A Nanobody Against a Halobacterial Acyltransferase: Changes at the Interface

The target was an acyltransferase from Halobacteria, or possibly one domain of it. Enzymes of this kind transfer acyl groups from a donor molecule to an acceptor. The binder was a nanobody of 123 residues. Both chains are numbered sequentially from their first residue, so the binder's numbers do not follow an antibody scheme.

Target sequence: MTHRNADDKDLDTPSRTGVFVAQTETEREDAFSIRRTVFVEEQDVAEELEWDEHDEPDADATHLVAYDDGTVVGAARVRAYDEETAKIERVVVAADRRESGWGRRIMTTAEQEAEEMGFSKVILNAQIRVQPFYESLGYEAFGDEFMDAEIPHISMRKRL

Starting binder sequence: QVQLQESGGGLVQAGGSLRLSCAASERDFSDYNVGWFRQAPGREREFLAQILAGDGKTYYAESVKDRTTISRDNAKNTVYLEMNNLNADDTGIYFCAADNPLYSDNPNGYDYWGQGTQVTVSS

Predicted structure:
Amino acid sequence: MTHRNADDKDLDTPSRTGVFVAQTETEREDAFSIRRTVFVEEQDVAEELEWDEHDEPDADATHLVAYDDGTVVGAARVRAYDEETAKIERVVVAADRRESGWGRRIMTTAEQEAEEMGFSKVILNAQIRVQPFYESLGYEAFGDEFMDAEIPHISMRKRL
Amino acid sequence: QVQLQESGGGLVQAGGSLRLSCAASERDFSDYNVGWFRQAPGREREFLAQILAGDGKTYYAESVKDRTTISRDNAKNTVYLEMNNLNADDTGIYFCAADNPLYSDNPNGYDYWGQGTQVTVSS
């Protein structure tokens, strides 16, 4: 039996590549799974600190999930910060996909989603060590450096 | 790919000092941010110090800043952590970590981690 419908796009999406808004429970679970793998398991963030009220099913956050040929490779979360500003948080890339452009792809999609939701600005908190990554995407630092979990951070913003 | 090797751990007398080394296989280790972390038994991993790529700016956790120095020797492709006035609470596994700030696809964490070196402070 060789009847394979690899071209049937309407009925099955498991072999996708790209960054998507998580619209199904499965896609949402995939976004959470890669966050757990990277933040909790790899970076040793306490389980109770990784999850917050914005991850609840009825929260107003938008979750993004990245797939590489059906394999979950990244995630991010976008939410309202104020009437004009979205906040991007929880940006992750799987260890075996780093330095291949996925971080930029995720951020580009997150910014596009923020703009489509009606926001004109994006804010995020970055660890100081990766400030240059965000600067290369057009973000600028503002405010004072601060410590979060004893790691130095800076707030950054970009006008869409 | 970067492989990191910590050395300099072992048994240290309370009140003494340690000097840990983080050596890298990568030729241009000066292009990397390097951080030091530690993990005591039953506790979460704790940030200690960081030295940035490029300008070499340093940052320290408040709890250890008075007695800790991070430094870089580009000729030896090595980053050092020195800590003085050790006590029992400094016992744990010490890890170095690194990333390249322009190419990291994980902007919230370091990309490469060493295996760790045990430091035990005896009283």

The site on the target was a mixed surface. Its acidic residues included E42, D44, E99 and E150, and its basic ones R90, R98 and R129. Between them lay greasier ground: V91 and V93 in a loop, P132, F133 and Y134 in a helix, and I151 and P152 in a strand. A binder therefore had to match charges in some places and bury nonpolar surface in others.

In the starting design, the long third loop (CDR3) did most of this work. Binder D99 formed a salt bridge with target R129, D111 formed one with R98, and P101 and L102 lay against P132. The framework contributed too, with R45 bonding to E42 and D44 and F47 resting on E150, I151 and P152. All the structures were modelled, and every effect on binding described here comes from a computed estimate of the interface, not from an experiment.

The first variant carried N33R, in the first loop (CDR1). In the starting design, which served as the baseline, the N33 side chain hydrogen-bonded to the backbone of target R129 and lay against that residue. If the binder took on N33R, its engagement with the target would likely be severely impaired. The model gave no reliable placement for the new side chain, so its contacts cannot be described. Arginine probably suited the spot poorly because it set a second positive charge near R129. The baseline kept N33.

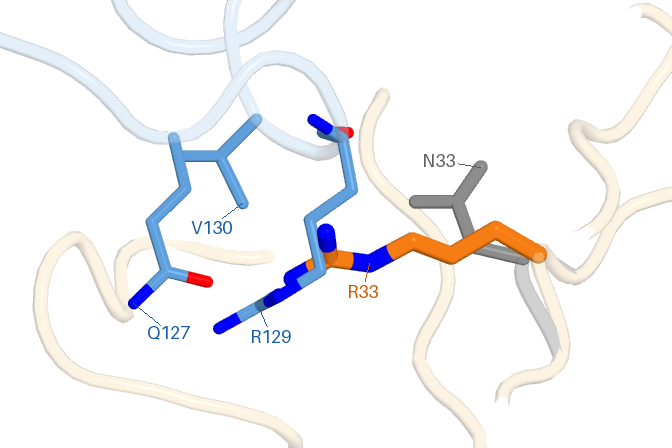
Binder N33R laid onto the baseline pose, with the old side chain in gray, the new one in orange and target residues Q127, R129 and V130 in blue. Each close-up shows one of several predicted models, with close polar atoms joined by dashes; the text follows the consensus of the predictions, so the two can differ.

The second variant, D99Y/N106D, changed two CDR3 positions. D99 held the salt bridge with target R129, while N106 rested on R98. Within the binder, the D99Y/N106D change was predicted to decrease affinity for the target greatly. Neither new residue could be placed with confidence. Tyrosine carries no negative charge to pair with R129, which may have contributed, but the two mutations were not separated. The baseline was unchanged.

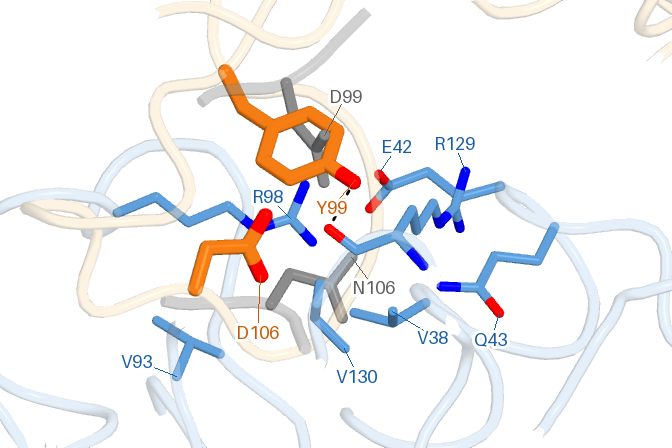
Binder D99Y and N106D near target residues V38, E42, Q43, V93, R98, R129 and V130.

The next variant, D105N/D111K, also altered two CDR3 residues. The D105 side chain hydrogen-bonded to the backbone of target E99, S100 and G101, and the residue also touched V93, R98 and G103. D111 paired with R98, although it sat close to the like charge of E99. The predicted affinity class for D105N/D111K was compromised, though less drastically than for the earlier variants. No dependable contacts emerged for either residue. Lysine would have put a positive charge beside R98, a plausible contributor, but the pair was tested only together. Both aspartates stayed.

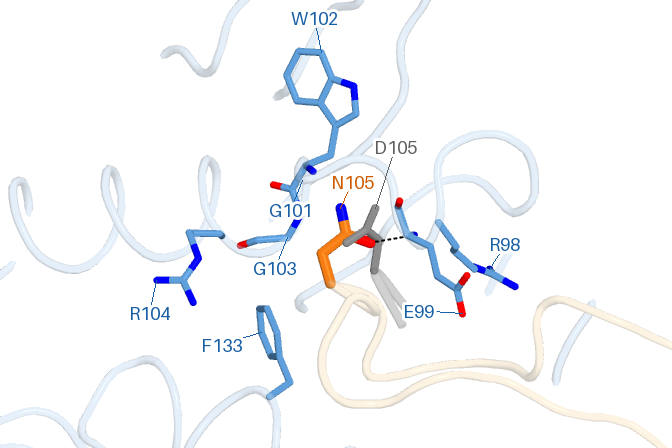
Binder D105N near target residues R98, E99, G101, W102, G103, R104 and F133.

L102F/Y112F came next, again in CDR3. L102 lay against target P132, and Y112 hydrogen-bonded to E99. If the binder took on L102F/Y112F, its engagement with the target would likely be enhanced. F102 still covered P132, while F112 gave up the hydrogen bond and rested on R98 and E99. Elsewhere, the backbones of binder E62 and D111 gained hydrogen bonds to E150 and R98, and Y59 lost its contacts with E145. The larger aromatic surface may have helped, but the gain belongs to the pair. Both mutations were carried into the new baseline.

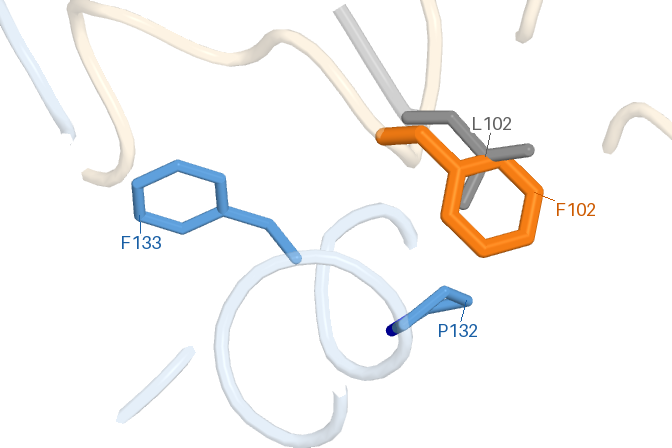
Binder L102F near target residues P132 and F133.

The following variant was P101W. P101 touched target P132 and shared a backbone-to-backbone hydrogen bond with F133. Within the binder, the P101W change was predicted to decrease affinity for the target by a large margin. The modelled position of W101 was too uncertain to interpret. Tryptophan is far bulkier than proline, and the space beside P132 may not have accommodated it. P101 was retained.

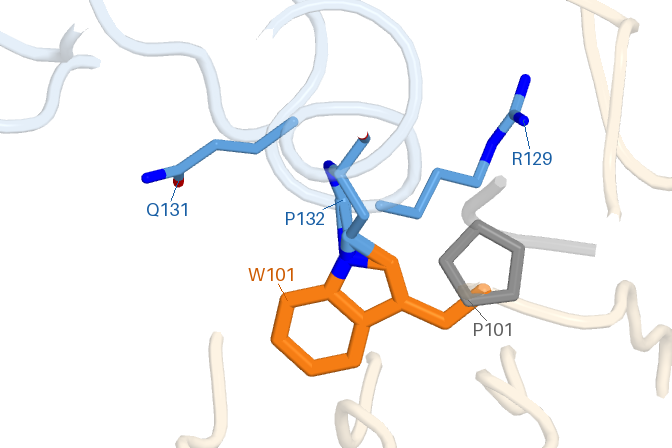
Binder P101W near target residues R129, Q131 and P132.

D99Y/P101Y then put tyrosine at two positions already described: D99, with its salt bridge to target R129, and P101, with its contacts to P132 and F133. The predicted affinity class for D99Y/P101Y was compromised, and heavily so. Neither tyrosine had a trustworthy position. The variant removed a negative charge opposite R129 and a compact proline beside P132, and either loss could have mattered. The data do not say which did, and the baseline stood.

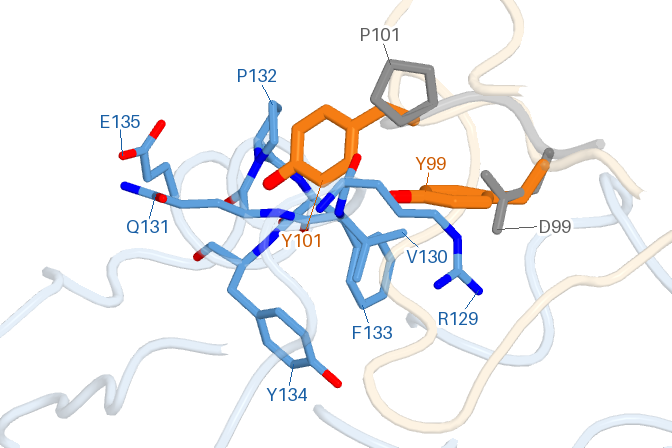
Binder D99Y and P101Y laid onto the baseline pose, near target residues R129, V130, Q131, P132, F133, Y134 and E135.

Y32S returned to CDR1. In the baseline, Y32 hydrogen-bonded to target E99 and lay against it. If the binder took on Y32S, its engagement with the target would likely be badly impaired. S32 had no well-defined pose. Serine keeps a hydroxyl group but lacks the aromatic ring, so it probably could not cover E99 as tyrosine did. Y32 remained.

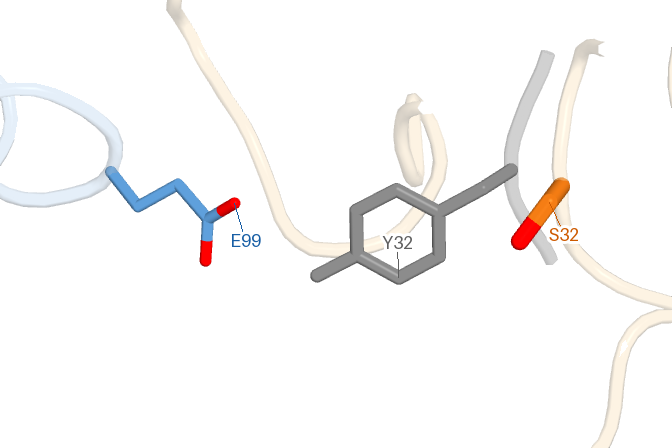
Binder Y32S near target residue E99.

D111E was a conservative change, from one acidic residue to another. D111 now lay against target R98 and hydrogen-bonded to it through its backbone; the salt bridge seen in the starting design was no longer among its contacts. Within the binder, the D111E change was predicted to decrease affinity for the target sharply. E111 could not be located reliably. Since the charge was preserved, the extra length of glutamate is the likelier problem. The baseline kept D111.

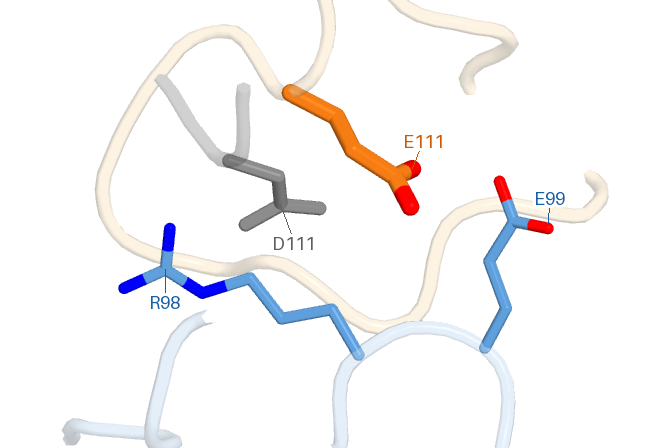
Binder D111E near target residues R98 and E99.

P101I tested an aliphatic side chain at position 101, where proline met target P132 and bonded backbone to backbone with F133. The predicted affinity class for P101I was compromised, again by a wide margin. I101 had no clear placement. Isoleucine is nonpolar, so greasiness alone was evidently not enough here, and proline's compact, rigid shape may be what the position needs. P101 stayed.

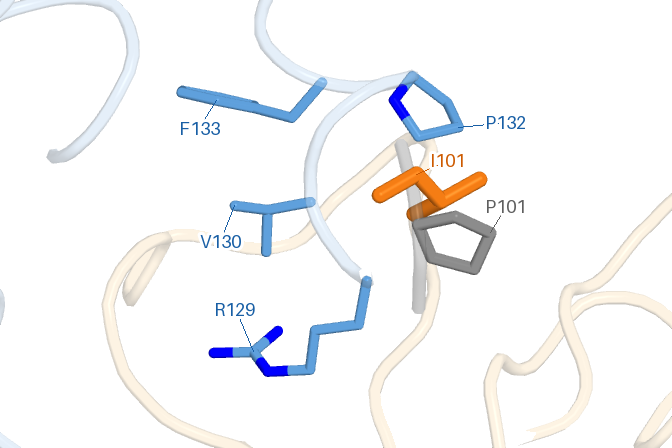
Binder P101I near target residues R129, V130, P132 and F133.

F112H replaced one of the phenylalanines already in the baseline, the one resting on target R98 and E99. If the binder took on F112H, its engagement with the target would likely be impaired, plainly but not drastically. H112 hydrogen-bonded to E99, and Y59 regained its bond to E145. Against that, Q39 lost its bond to D44, A61 its contact with E150, and E62 its backbone bond to E150. The more polar histidine probably covered R98 less well. F112 was kept.

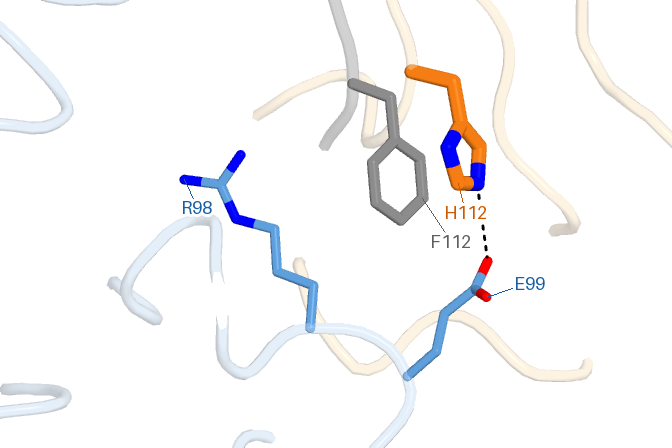
Binder F112H near target residues R98 and E99.

N100G removed a side chain from CDR3. N100 made only a marginal contact with target E99. Within the binder, the N100G change was nevertheless predicted to decrease affinity for the target greatly. G100 had no confident position. So slight a contact does not explain so large a loss. Glycine is unusually flexible and may have loosened the loop, but that is only a possibility. N100 remained.

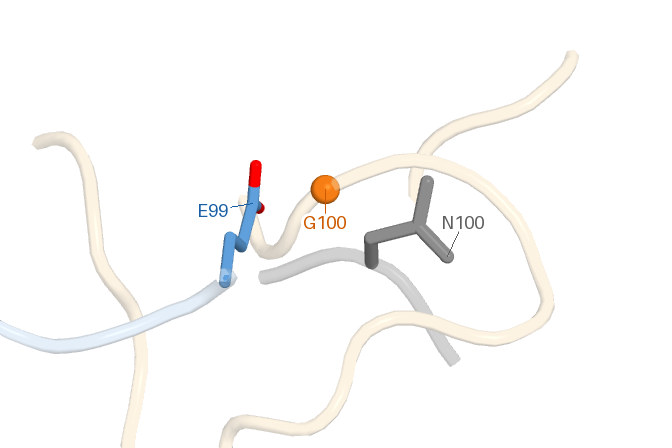
Binder N100G near target residue E99.

P107I changed another CDR3 proline, one that lay against target V91 and Y134. The predicted affinity class for P107I was improved, and by a large margin. I107 lay against R90 and V91 and formed a backbone-to-backbone hydrogen bond with V91. The side chain of binder Q1 gained a bond to the backbone of A95, and S104 gained contacts with Y134, while D105 lost its contact with G103. Isoleucine's nonpolar side chain probably suited V91. P107I joined the baseline.

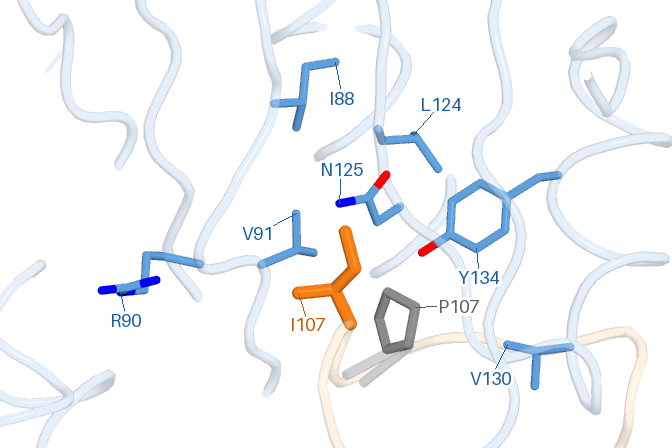
Binder P107I near target residues I88, R90, V91, L124, N125, V130 and Y134.

Y103K placed a basic residue where Y103 had lain against target E99. If the binder took on Y103K, its engagement with the target would likely be enhanced. K103 still lay against E99, and W113 gained a contact with E42. The recent contacts of Q1 with A95 and of S104 with Y134 disappeared. Lysine's positive charge probably suited the acidic E99, although no salt bridge was modelled. Y103K was carried forward.

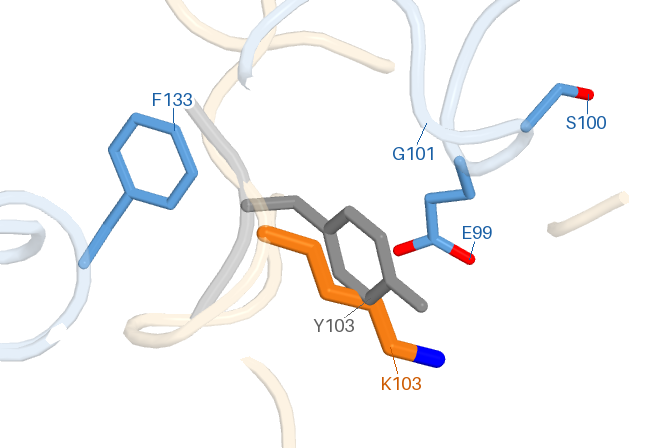
Binder Y103K near target residues E99, S100, G101 and F133.

D111Y put an aromatic residue at position 111, where the aspartate still touched target R98 and bonded to it through its backbone. Within the binder, the D111Y change was predicted to decrease affinity for the target greatly. Y111 reached A95 and R98, but the whole pose shifted. K57 and Y59 gained contacts with E145, while Y32 lost E99 and F37 lost I151. The bulk of tyrosine probably disturbed the fit. D111 stayed.

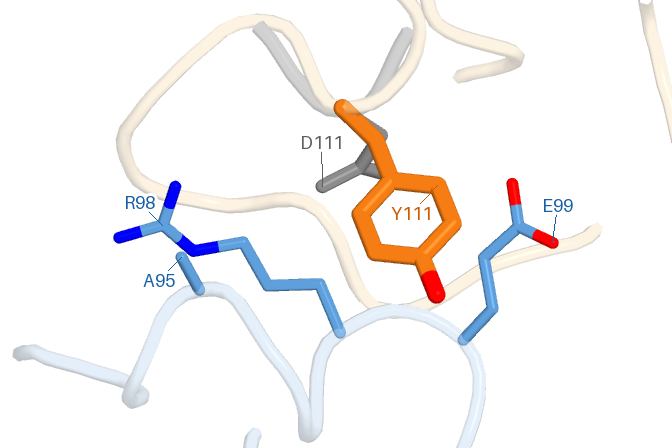
Binder D111Y in its own pose with the old binder laid onto it, near target residues A95, R98 and E99.

Y59F removed a hydroxyl group from the second loop (CDR2). In the baseline, Y59 lay against target P152 and made no hydrogen bond. The predicted affinity class for Y59F was unaltered. F59 kept the contact with P152, which is consistent with the ring, not the hydroxyl, doing the work there. With nothing gained, the baseline kept Y59.

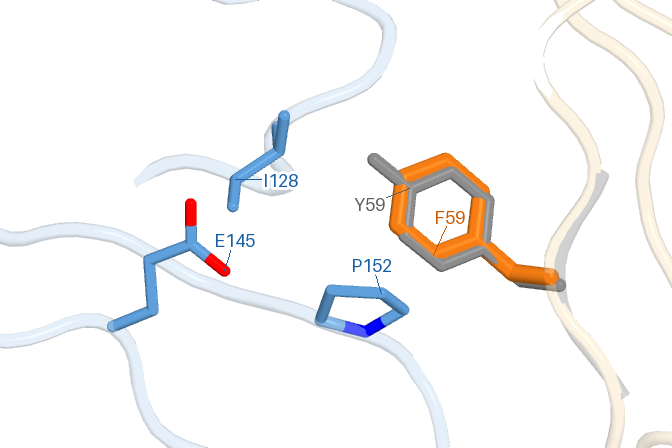
Binder Y59F near target residues I128, E145 and P152.

The best design overall was therefore the baseline that carried L102F/Y112F, P107I and Y103K. It was predicted to bind far better than the starting design, though whether it binds at all is unknown.

Final binder sequence: QVQLQESGGGLVQAGGSLRLSCAASERDFSDYNVGWFRQAPGREREFLAQILAGDGKTYYAESVKDRTTISRDNAKNTVYLEMNNLNADDTGIYFCAADNPFKSDNINGYDFWGQGTQVTVSS

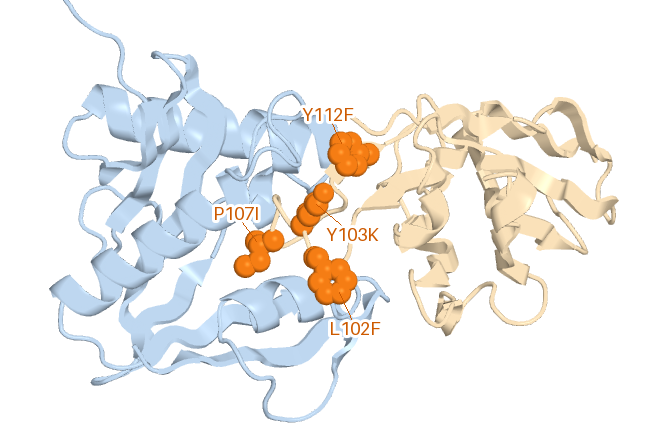
The whole final complex, with the target in pale blue, the binder in pale orange and the side chains that differ from the start shown as orange spheres.

Taken together, the predictions favored a binder that met this target mainly through CDR3, with support from CDR1 and the framework. Around target R129, they favored a small polar residue at position 33, where arginine fared badly. They also favored an acidic residue at 99, though D99Y was tried only alongside other mutations. Near R98, they favored aspartate at 111: the longer glutamate and the bulky tyrosine both failed there, so neither charge nor contact alone was enough. D105, which bonded to the target's backbone, was changed only together with D111, so its own importance is less certain.

Beside P132 and F133, proline was favored at 101. Tryptophan and isoleucine each cost a great deal there, and tyrosine did so in a pair. Phenylalanine at 102 was favored only as part of a pair. At 107, facing V91, isoleucine was strongly preferred to proline, so the two CDR3 prolines should not be treated alike.

The acidic E99 favored tyrosine at 32 and lysine at 103. At 112, beside both R98 and E99, phenylalanine was preferred to histidine; its advantage over tyrosine was seen only together with L102F. Position 59 needed an aromatic ring but tolerated the loss of its hydroxyl. N100 was best left alone, for reasons the contacts do not show. The framework contacts of R45 with E42 and D44 persisted in the final design but were never tested by mutation. The main things to avoid were added positive charge near R129, extra bulk at 101 or 111, and the assumption that a residue with few contacts can be changed freely.